# Side-chain swaps in an antibody against bile acid 7-alpha dehydratase

The surface this antibody covers on bacterial bile acid 7-alpha dehydratase is part helix and part strand, with loops alongside. Aromatic rings and methionines give much of it an oily character, while glutamates and arginines add charge. The binder is an Fv, the paired variable domains of a heavy and a light chain. The structures and binding effects described here all come from computational prediction rather than measurement.

Target sequence: MAFDLEAAEQIRQQKAKYCRYVDTKQFDAWEGIFKPDAKITFYNLDNSVMAEFNSIAELSAMSRRLFANAQTIHQTHNSEIEFKSATEATAIWSMEDWHIYAAKDGNPSKTMHGYGFYHEKWERINNDWRLARLELRRNILTYT

Starting antibody: VH: EVQLVQSGAEVKKPGASVKVSCKASGYFTWFDYIYWVRQAPGQGLEWIGEIQPGLRVTNFNEKFKSRATLTVDTSTSTAYLELSSLRSEDTAVYYCARLAVEYYWGQGTLVTVSS VL: DIQMTQSPSSLSASVGDRVTITCKASQNIYSVVAWFQQKPGKAPKGLIRSSSVLNSGVPSRFSGSGSGTDFTLTISSLQPEDFATYYCQQTLGDPKTFGQGTKVEIK

Folding the sequences together gives this model.
């Protein structure tokens, strides 16, 4: 099977939208990047599970609360896309994120800065590529 | 295994404040949440609010928002609920719960508000 | 607020019985439901998360199902240690809300 360049570009655009939507708090659009039953896992630096979500509804509920008083930026690069079939792909992204949480309720401002990798499964549904599985494994994570 | 140990029972008069502590056995992560839930005698569970201890993001049940303060001391892995302007109907067992992958609950703190 | 309505409020059952408890949400909460067990004088214990995912250390006789607005907790063969009060909780919206509880008593 030849590498599908058009599908790869579509996946790259979906991942770019993922970053822009969450960082601009367009949560309804961000949710649309995922399959509804997508499984999402964030890992600690020691590879233990930090958080697990069994649907985008769960992740989005937490993200809406978490980011309500924050500025965030997520950037992805160096994609490695592999097609398992015409409708299934995996992707690995290098990533960086920066979160600034404003002071609130007597608590000081806090900044989080991380570097790592997204490991993903994408599925094609009705000519749209949707995230089915997302893992975030940070190698560097700093709080200030 | 995560353990949460809460401070001891309190007896308060109406109008006073109470501060309940909740010490976790491990490090807080930035995705951890500490929930505060209360249970009046013979009643069900009522969510008061939550704090994300690493980042200090808070959310409240509107019923409690004007009287409740949630804080965290990350150096001691201890979360606090302070509830002011106490009334007799605030008599309840107050629980902290840590949500990571699964829920872990503290043993509860009885707060009695009586004249 | 999202209301969680449990039924029944109480039930009597014998060891070995199949027990089913239902929880209905006032709006679509997808699968964002947890189930808890509470024994008298004790803190609640988590059983199920995300509607159907069994927490570690929870016996396989417990299972959960449902999505949208209708959810169930099932105990396939009731054991003596299962006599307790069971609560559902939604964690999609604020405030996080619990059902009113279902007391499971020995018959």
């Amino acid at each position: 099977m030849a590498f599908d360049l058009e599908a790869a570009e579509q996946i790259r655009q979906q991942k770019a939208k993922y970053c822009r939507y969450v960082d601009t708090k367009q949560f309804d659009a961000w949710e649309g990047i995922f399959k509804p039953d997508a499984k999402i896992t964030f890992y600690n630096l020691d590879n233990s599970v930090m958080a697990e979500f069994n649907s985008i509804a769960e992740l989005s509920a937490m993200s809406r609360r978490l980011f309500a008083n924050a500025q965030t930026i997520h950037q992805t690069h160096n994609s490695e896309i592999e097609f398992k079939s015409a409708t299934e792909a995996t992707a690995i992204w290098s990533m960086e994120d920066w979160h600034i949480y404003a002071a609130k309720d007597g608590n000081p401002s806090k900044t989080m800065h991380g570097y790592g990798f997204y490991h993903e499964k994408w599925e094609r549904i009705n000519n749209d590529w949707r995230l089915a599985r997302l893992e975030l494994r940070r190698n560097i994570l700093t709080y200030t | 295994e995560v353990q949460l140990v809460q401070s001891g029972a309190e007896v308060k008069k109406p109008g006073a404040s109470v501060k309940v502590s909740c010490k976790a056995s491990g490090y807080f992560t930035w995705f951890d949440y500490i929930y505060w839930v209360r249970q009046a005698p013979g009643q069900g569970l009522e969510w008061i609010g939550e704090i994300q201890p690493g980042l200090r993001v808070t959310n409240f049940n509107e019923k409690f928002k004007s009287r409740a303060t949630l804080t965290v001391d990350t150096s001691t892995s201890t979360a606090y609920l302070e509830l002011s302007s106490l009334r007799s109907e605030d008599t309840a067992v107050y629980y902290c719960a840590r949500l990571a992958v699964e829920y872990y609950w503290g043993q509860g703190t009885l707060v009695t508000v009586s004249s | 607020d999202i209301q969680m309505t449990q039924s029944p409020s109480s039930l009597s059952a014998s060891v070995g019985d199949r027990v089913t408890i239902t929880c209905k949400a006032s709006q679509n909460i997808y699968s964002v439901v947890a189930w808890f067990q509470q024994k008298p004088g004790k803190a609640p214990k988590g059983l199920i998360r995300s509607s159907s995912v069994l927490n570690s250390g929870v016996p396989s006789r417990f299972s959960g199902s449902g999505s949208g607005t209708d959810f169930t907790l099932t105990i396939s063969s009731l054991q003596p240690e299962d006599f307790a009060t069971y609560y559902c909780q939604q964690t999609l919206g604020d405030p996080k809300t619990f059902g009113q509880g279902t007391k499971v008593e020995i018959k």

Antibody residues carry H: for the heavy chain or L: for the light chain, and target residues have no prefix. Numbering runs sequentially along each chain and follows no antibody scheme.

In the starting model, the first heavy-chain binding loop, CDR-H1, sets H:W30 against M50, L66, H99, M112 and Y143, and H:F31 against F42, M50, A51, F53 and M62. CDR-H2 reaches Y101 and Y143, and the light chain rests on the helix around A57 and E58. Each variant is made from the best design so far and compared with it.

## H:L55D + L:Y30H + L:S31G

Predicted affinity decreases sharply with H:L55D + L:Y30H + L:S31G. Before the swaps, H:L55 in CDR-H2 lies against Y101 and Y143. In CDR-L1, L:Y30 rests on A57 and L:S31 grazes E58.

The variant cannot be placed reliably on the target, so its contacts are unknown. Aspartate is costly to remove from water and is probably a poor substitute for leucine beside aromatic rings, although the light-chain swaps may share the blame.

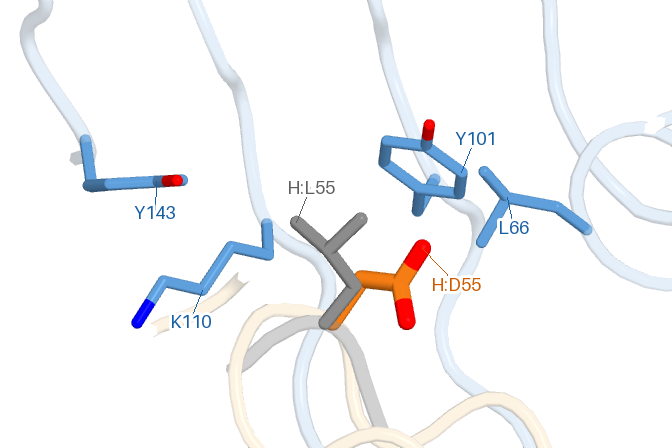
H:L55D near L66, Y101, K110 and Y143, with the variant overlaid on the earlier pose, the old side chain in gray, the new one in orange and target residues in blue. These views use one predicted model apiece and draw its polar contacts as dashes; only those that persist from model to model count as bonds in the text.

## H:F31W + H:T58K

The pair H:F31W + H:T58K brings a large predicted loss. H:F31 starts in the hydrophobic patch around F42, M50 and M62, while H:T58 in CDR-H2 hydrogen-bonds to D105. No dependable model of the new complex emerges. Tryptophan may be too bulky for the patch, but its effect cannot be separated from that of the lysine.

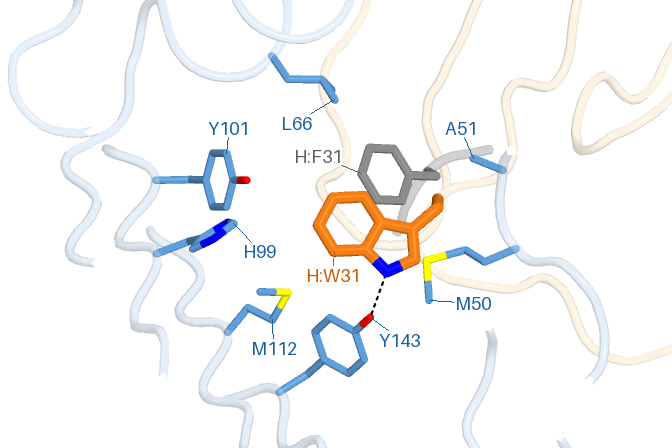
H:F31W shown with target residues including M50, A51, L66 and Y143.

## H:F31Y

With H:F31Y alone, predicted binding is greatly reduced. Tyrosine adds only a hydroxyl to the ring that meets F42, M50, A51, F53 and M62, yet the antibody no longer finds a convincing position. A likely explanation is that this nonpolar patch offers the hydroxyl neither room nor a hydrogen-bond partner.

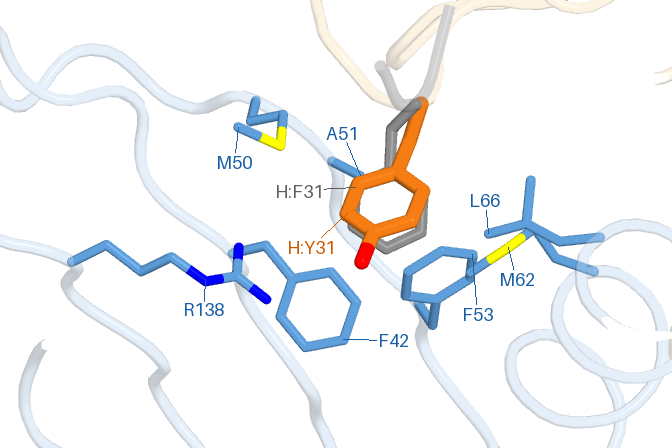
H:F31Y among F42, M50, A51, F53, M62, L66 and R138.

## H:W30Y

H:W30Y gives a large predicted gain and becomes the best design so far. Tyrosine keeps the tryptophan's contacts with L66, H99, M112 and Y143, gives up M50 and adds a hydrogen bond to H99. A smaller ring with a polar tip seems to suit this mix of oily and hydrogen-bonding neighbors.

The antibody also shifts on the target. H:T29 picks up M50, H:Y33 moves from M62 to R65 and L66, and the salt bridge between H:E50 and R65 breaks. The gain belongs to this swap, but some of it may come through the wider rearrangement.

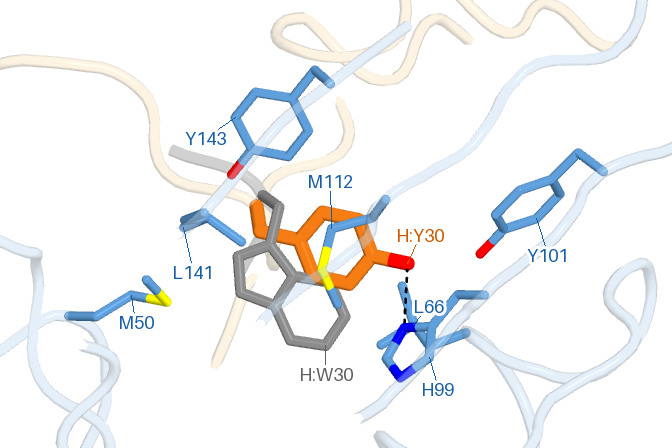
H:W30Y with M50, L66, H99, M112 and Y143 among its neighbors.

## H:Y30H + H:L99F

Combining H:Y30H + H:L99F decreases predicted affinity substantially. Histidine keeps M112 and Y143, hydrogen-bonds to the latter and touches M50, but it loses L66 and H99. In CDR-H3, the leucine at H:99 lies against R65, whereas phenylalanine only brushes it, and the neighboring H:A100 backbone loses its hydrogen bond to R65. Either the shorter reach of histidine or the looser hold on R65 could be responsible.

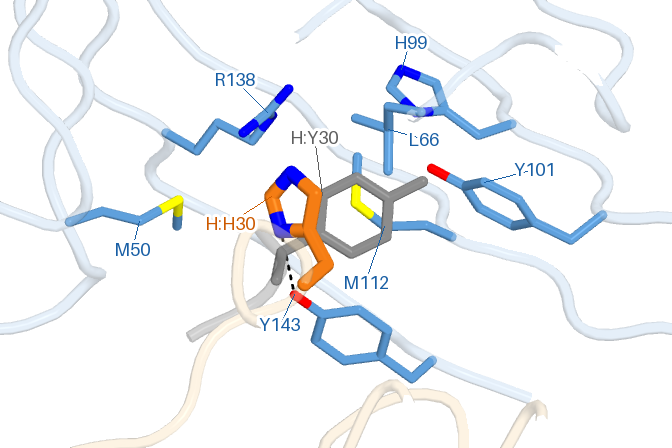
H:Y30H in a view that includes M50, L66, H99, M112 and Y143.

## H:Y30H + H:Y33V + L:L92F

A large predicted loss follows H:Y30H + H:Y33V + L:L92F. Histidine again trades L66 and H99 for M50 and a hydrogen bond to Y143. Valine at H:33 in CDR-H1 meets M62 instead of R65 and L66. In CDR-L3, the contact of L:L92 with R64 gives way to a phenylalanine that skims A57 and A61.

The antibody shifts and regains the H:E50 salt bridge to R65. That apparently cannot make up for all three positions leaving the helical stretch from R64 to L66.

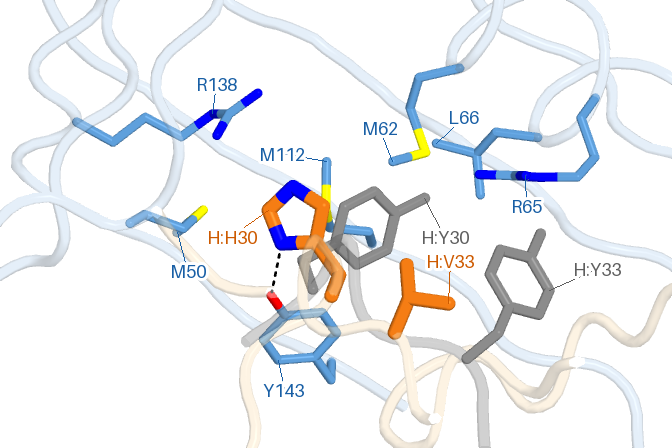
H:Y30H and H:Y33V with M50, M62, R65, L66, M112, R138 and Y143.

## L:V32A

Predicted binding is strongly reduced by L:V32A. This CDR-L1 valine sits against A61 and R64 on the helix, while alanine makes no lasting contact. Heavy-chain contacts change too: the hydrogen bonds from H:N59 to K104 and from the H:A100 backbone to R65 disappear, though others form with Y101 and N107. Valine's branched side chain may act as a small support that helps seat the whole antibody.

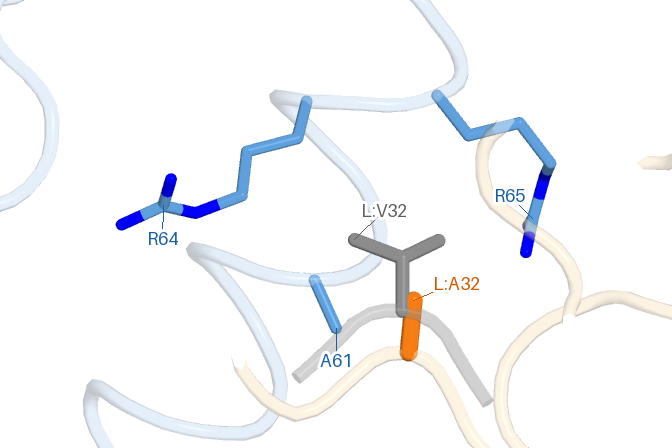
L:V32A beside A61, R64 and R65.

## L:G93S + L:D94E

Predicted affinity increases with L:G93S + L:D94E, and both CDR-L3 swaps join H:W30Y in the best design so far. Neither glycine nor serine at L:93 makes a persistent target contact, and glutamate at L:94 keeps the aspartate's hydrogen bond to N69.

The new hydrogen bonds lie elsewhere, from L:T91 to R65 and from H:Q52 to Y101. Serine may stiffen the loop, or the longer glutamate may reach N69 more comfortably, but the contacts do not reveal which swap matters.

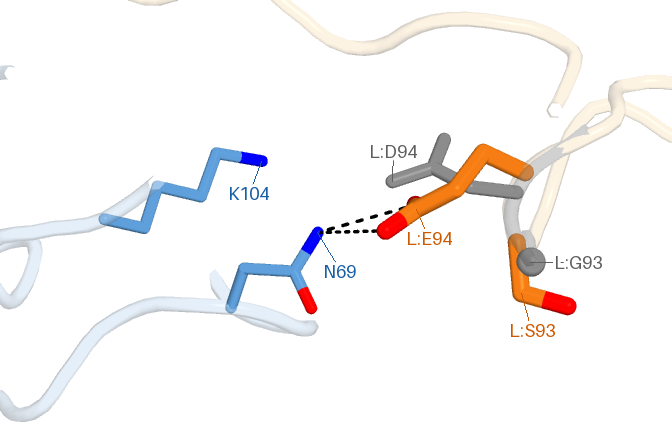
L:G93S and L:D94E shown with N69 and K104.

## H:A100F

H:A100F results in a predicted loss. The CDR-H3 alanine hydrogen-bonds to R65 through its backbone, and phenylalanine replaces that bond with a contact to A51. Fitting the ring in probably moves the backbone, which illustrates how a side-chain swap can cost an interaction the side chain never makes itself.

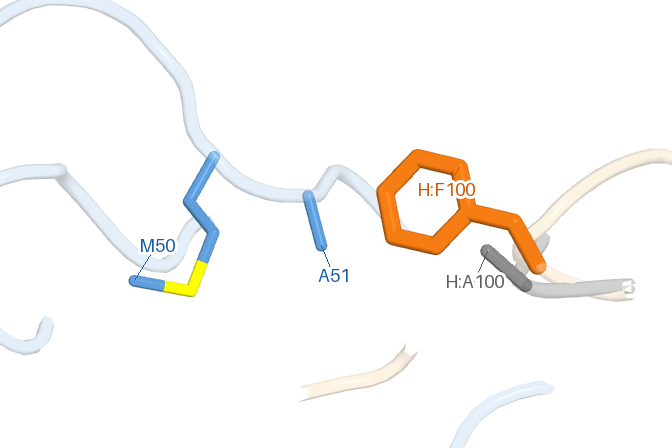
H:A100F next to M50 and A51.

## H:Y33W + H:G54V

For H:Y33W + H:G54V, predicted binding is reduced. Tryptophan keeps R65 and L66 and adds M62, but loses the tyrosine's hydrogen bond to the R65 backbone. Valine at H:54 in CDR-H2 reaches Y143, where glycine has no stable contact.

The antibody moves, and the hydrogen bonds from H:Y30 to H99 and from H:Q52 to Y101 break. The added nonpolar contact appears too little to repay these polar losses.

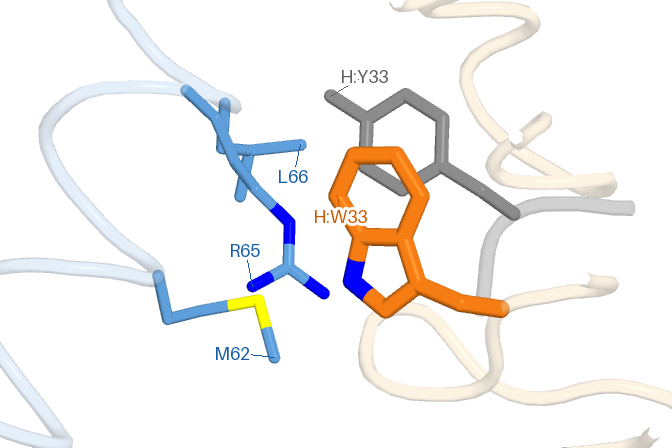
H:Y33W with M62, R65 and L66.

## H:L99R + L:V53E

The charged pair H:L99R + L:V53E causes a steep decrease in predicted affinity. Where leucine rests against R65, arginine brings a second positive charge close. In CDR-L2, L:V53 lies against E58, while its glutamate replacement contacts N54 instead.

The antibody repositions, and H:Y33 loses its hold on R65. Each swap puts a like charge where a nonpolar side chain meets a charged target residue, so repulsion is a plausible cause at either site.

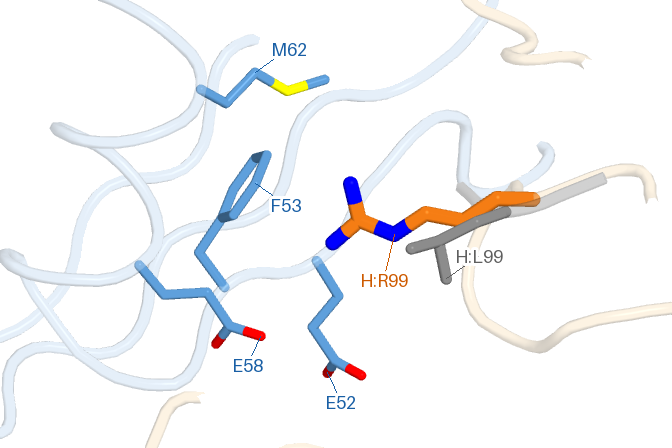
H:L99R near E52, F53, E58 and M62, with the earlier binder overlaid on the new pose.

## H:Y33W + H:V57I

H:Y33W + H:V57I produces a large predicted loss. Tryptophan again touches M62, R65 and L66 without bonding to the R65 backbone. In CDR-H2, isoleucine keeps the valine's contact with Y101 but exchanges K110 for L66. As the antibody shifts, H:Y30 leaves H99 and Y143 for M50 and R138.

Both variants containing H:Y33W fare worse, which casts suspicion on the tryptophan, although neither tests it alone.

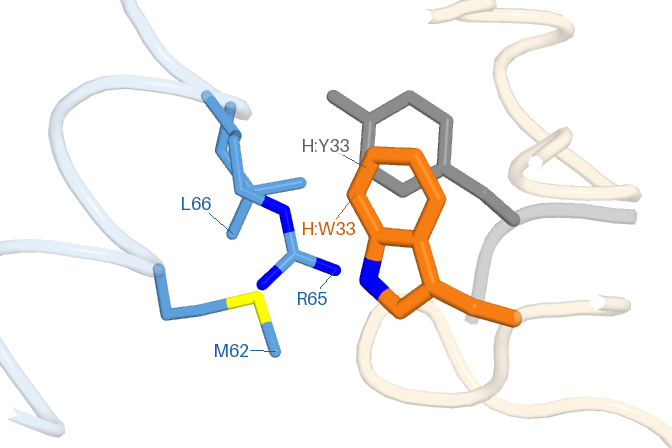
H:Y33W in this variant, alongside M62, R65 and L66.

## H:Y30K + L:V32F

Predicted binding is severely reduced with H:Y30K + L:V32F, and the model gives no trustworthy placement. Lysine removes the ring that meets L66, H99, M112 and Y143 and brings a charge to a largely nonpolar site. Phenylalanine may crowd the spot against A61 and R64 where valine fits. Either swap could be enough.

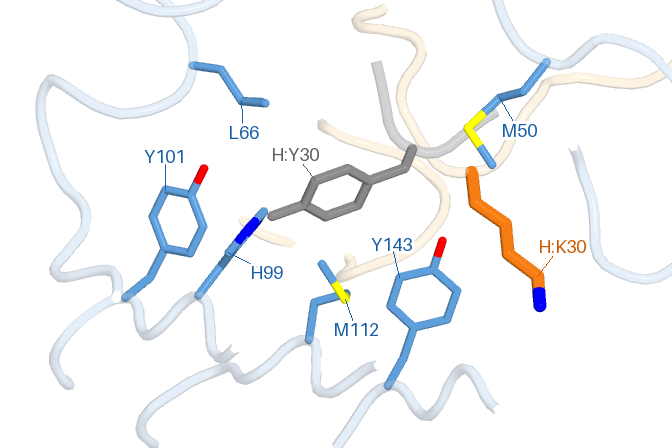
H:Y30K near L66, H99, M112 and Y143, with the variant overlaid on the earlier pose.

## H:F31L + H:G54V + H:R56G

With H:F31L + H:G54V + H:R56G, predicted binding is improved, and all three swaps are kept. Leucine at H:31 holds on to F42, M50 and M62 while releasing A51 and L66. Valine at H:54 adds a contact with Y143, and glycine at H:56 removes a CDR-H2 arginine that only grazes the similarly charged K110.

H:Y30 also gains M50 and switches its hydrogen bond from H99 to R138, so the H99 bond does not look essential. A better nonpolar fit and less repulsion may both help, but no single swap can take the credit. H:G54V, for instance, is also part of a predicted loss when paired with H:Y33W.

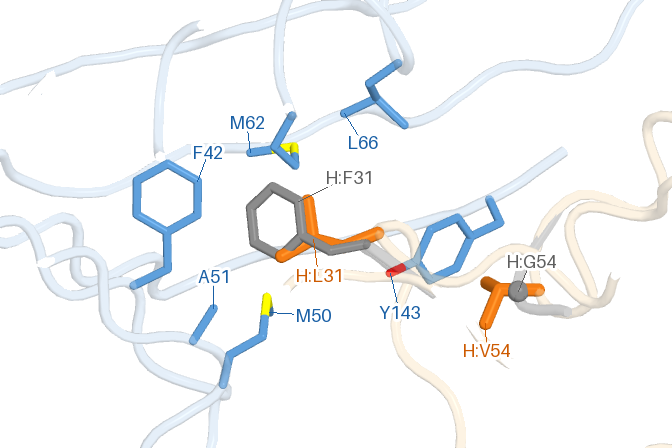
H:F31L and H:G54V with F42, M50, A51, M62, L66 and Y143.

## H:W30Y + H:F31L + H:G54V + H:R56G + L:G93S + L:D94E

The best design overall carries these six swaps. Its predicted binding is greatly improved over the starting antibody, and its interface is modelled with confidence.

Final antibody: VH: EVQLVQSGAEVKKPGASVKVSCKASGYFTYLDYIYWVRQAPGQGLEWIGEIQPVLGVTNFNEKFKSRATLTVDTSTSTAYLELSSLRSEDTAVYYCARLAVEYYWGQGTLVTVSS VL: DIQMTQSPSSLSASVGDRVTITCKASQNIYSVVAWFQQKPGKAPKGLIRSSSVLNSGVPSRFSGSGSGTDFTLTISSLQPEDFATYYCQQTLSEPKTFGQGTKVEIK

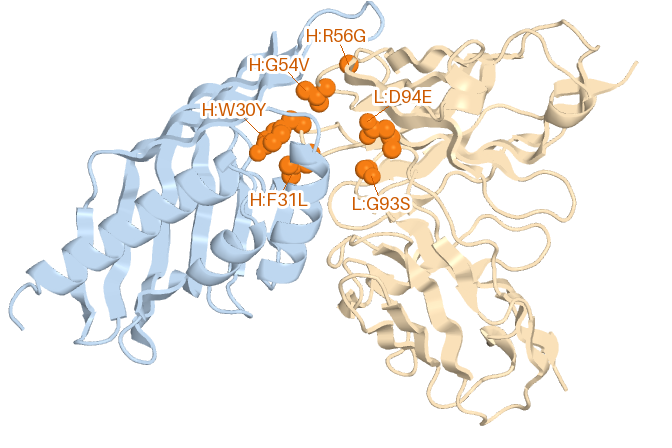
The whole final complex, with the target in pale blue, the binder in pale orange and side chains that differ from the start as orange spheres.

## What this target wants from a binder

The predictions favor a CDR-H1 that treats neighboring sites differently. At H:30 they prefer tyrosine, whose ring lies among M50, L66, M112, L141 and Y143 and which can hydrogen-bond to H99 or R138. At H:31 they favor a nonpolar side chain, leucine or phenylalanine, against F42, M50 and M62. In CDR-H2, the best design covers Y101 and Y143 with the aliphatic H:V54, H:L55 and H:V57, while H:Q52 hydrogen-bonds to Y101.

Along the helix, the predictions favor close packing and hydrogen bonds. H:Y33, H:L99, the H:A100 backbone and L:T91 surround R65, with no apparent need for a salt bridge there. L:V32 sits against A61 and R64, and L:E94 reaches N69 in the nearby loop. The salt bridges lie elsewhere, from L:R49 to E58 and from H:K65 to D105.

The clearest things to avoid, each tested alone, are tyrosine at H:31, alanine at L:32 and phenylalanine at H:100. With less certainty, the combined swaps also argue against replacing H:Y33, putting histidine or lysine at H:30 or tryptophan at H:31, and introducing aspartate beside Y101 and Y143 or like charges next to R65 and E58.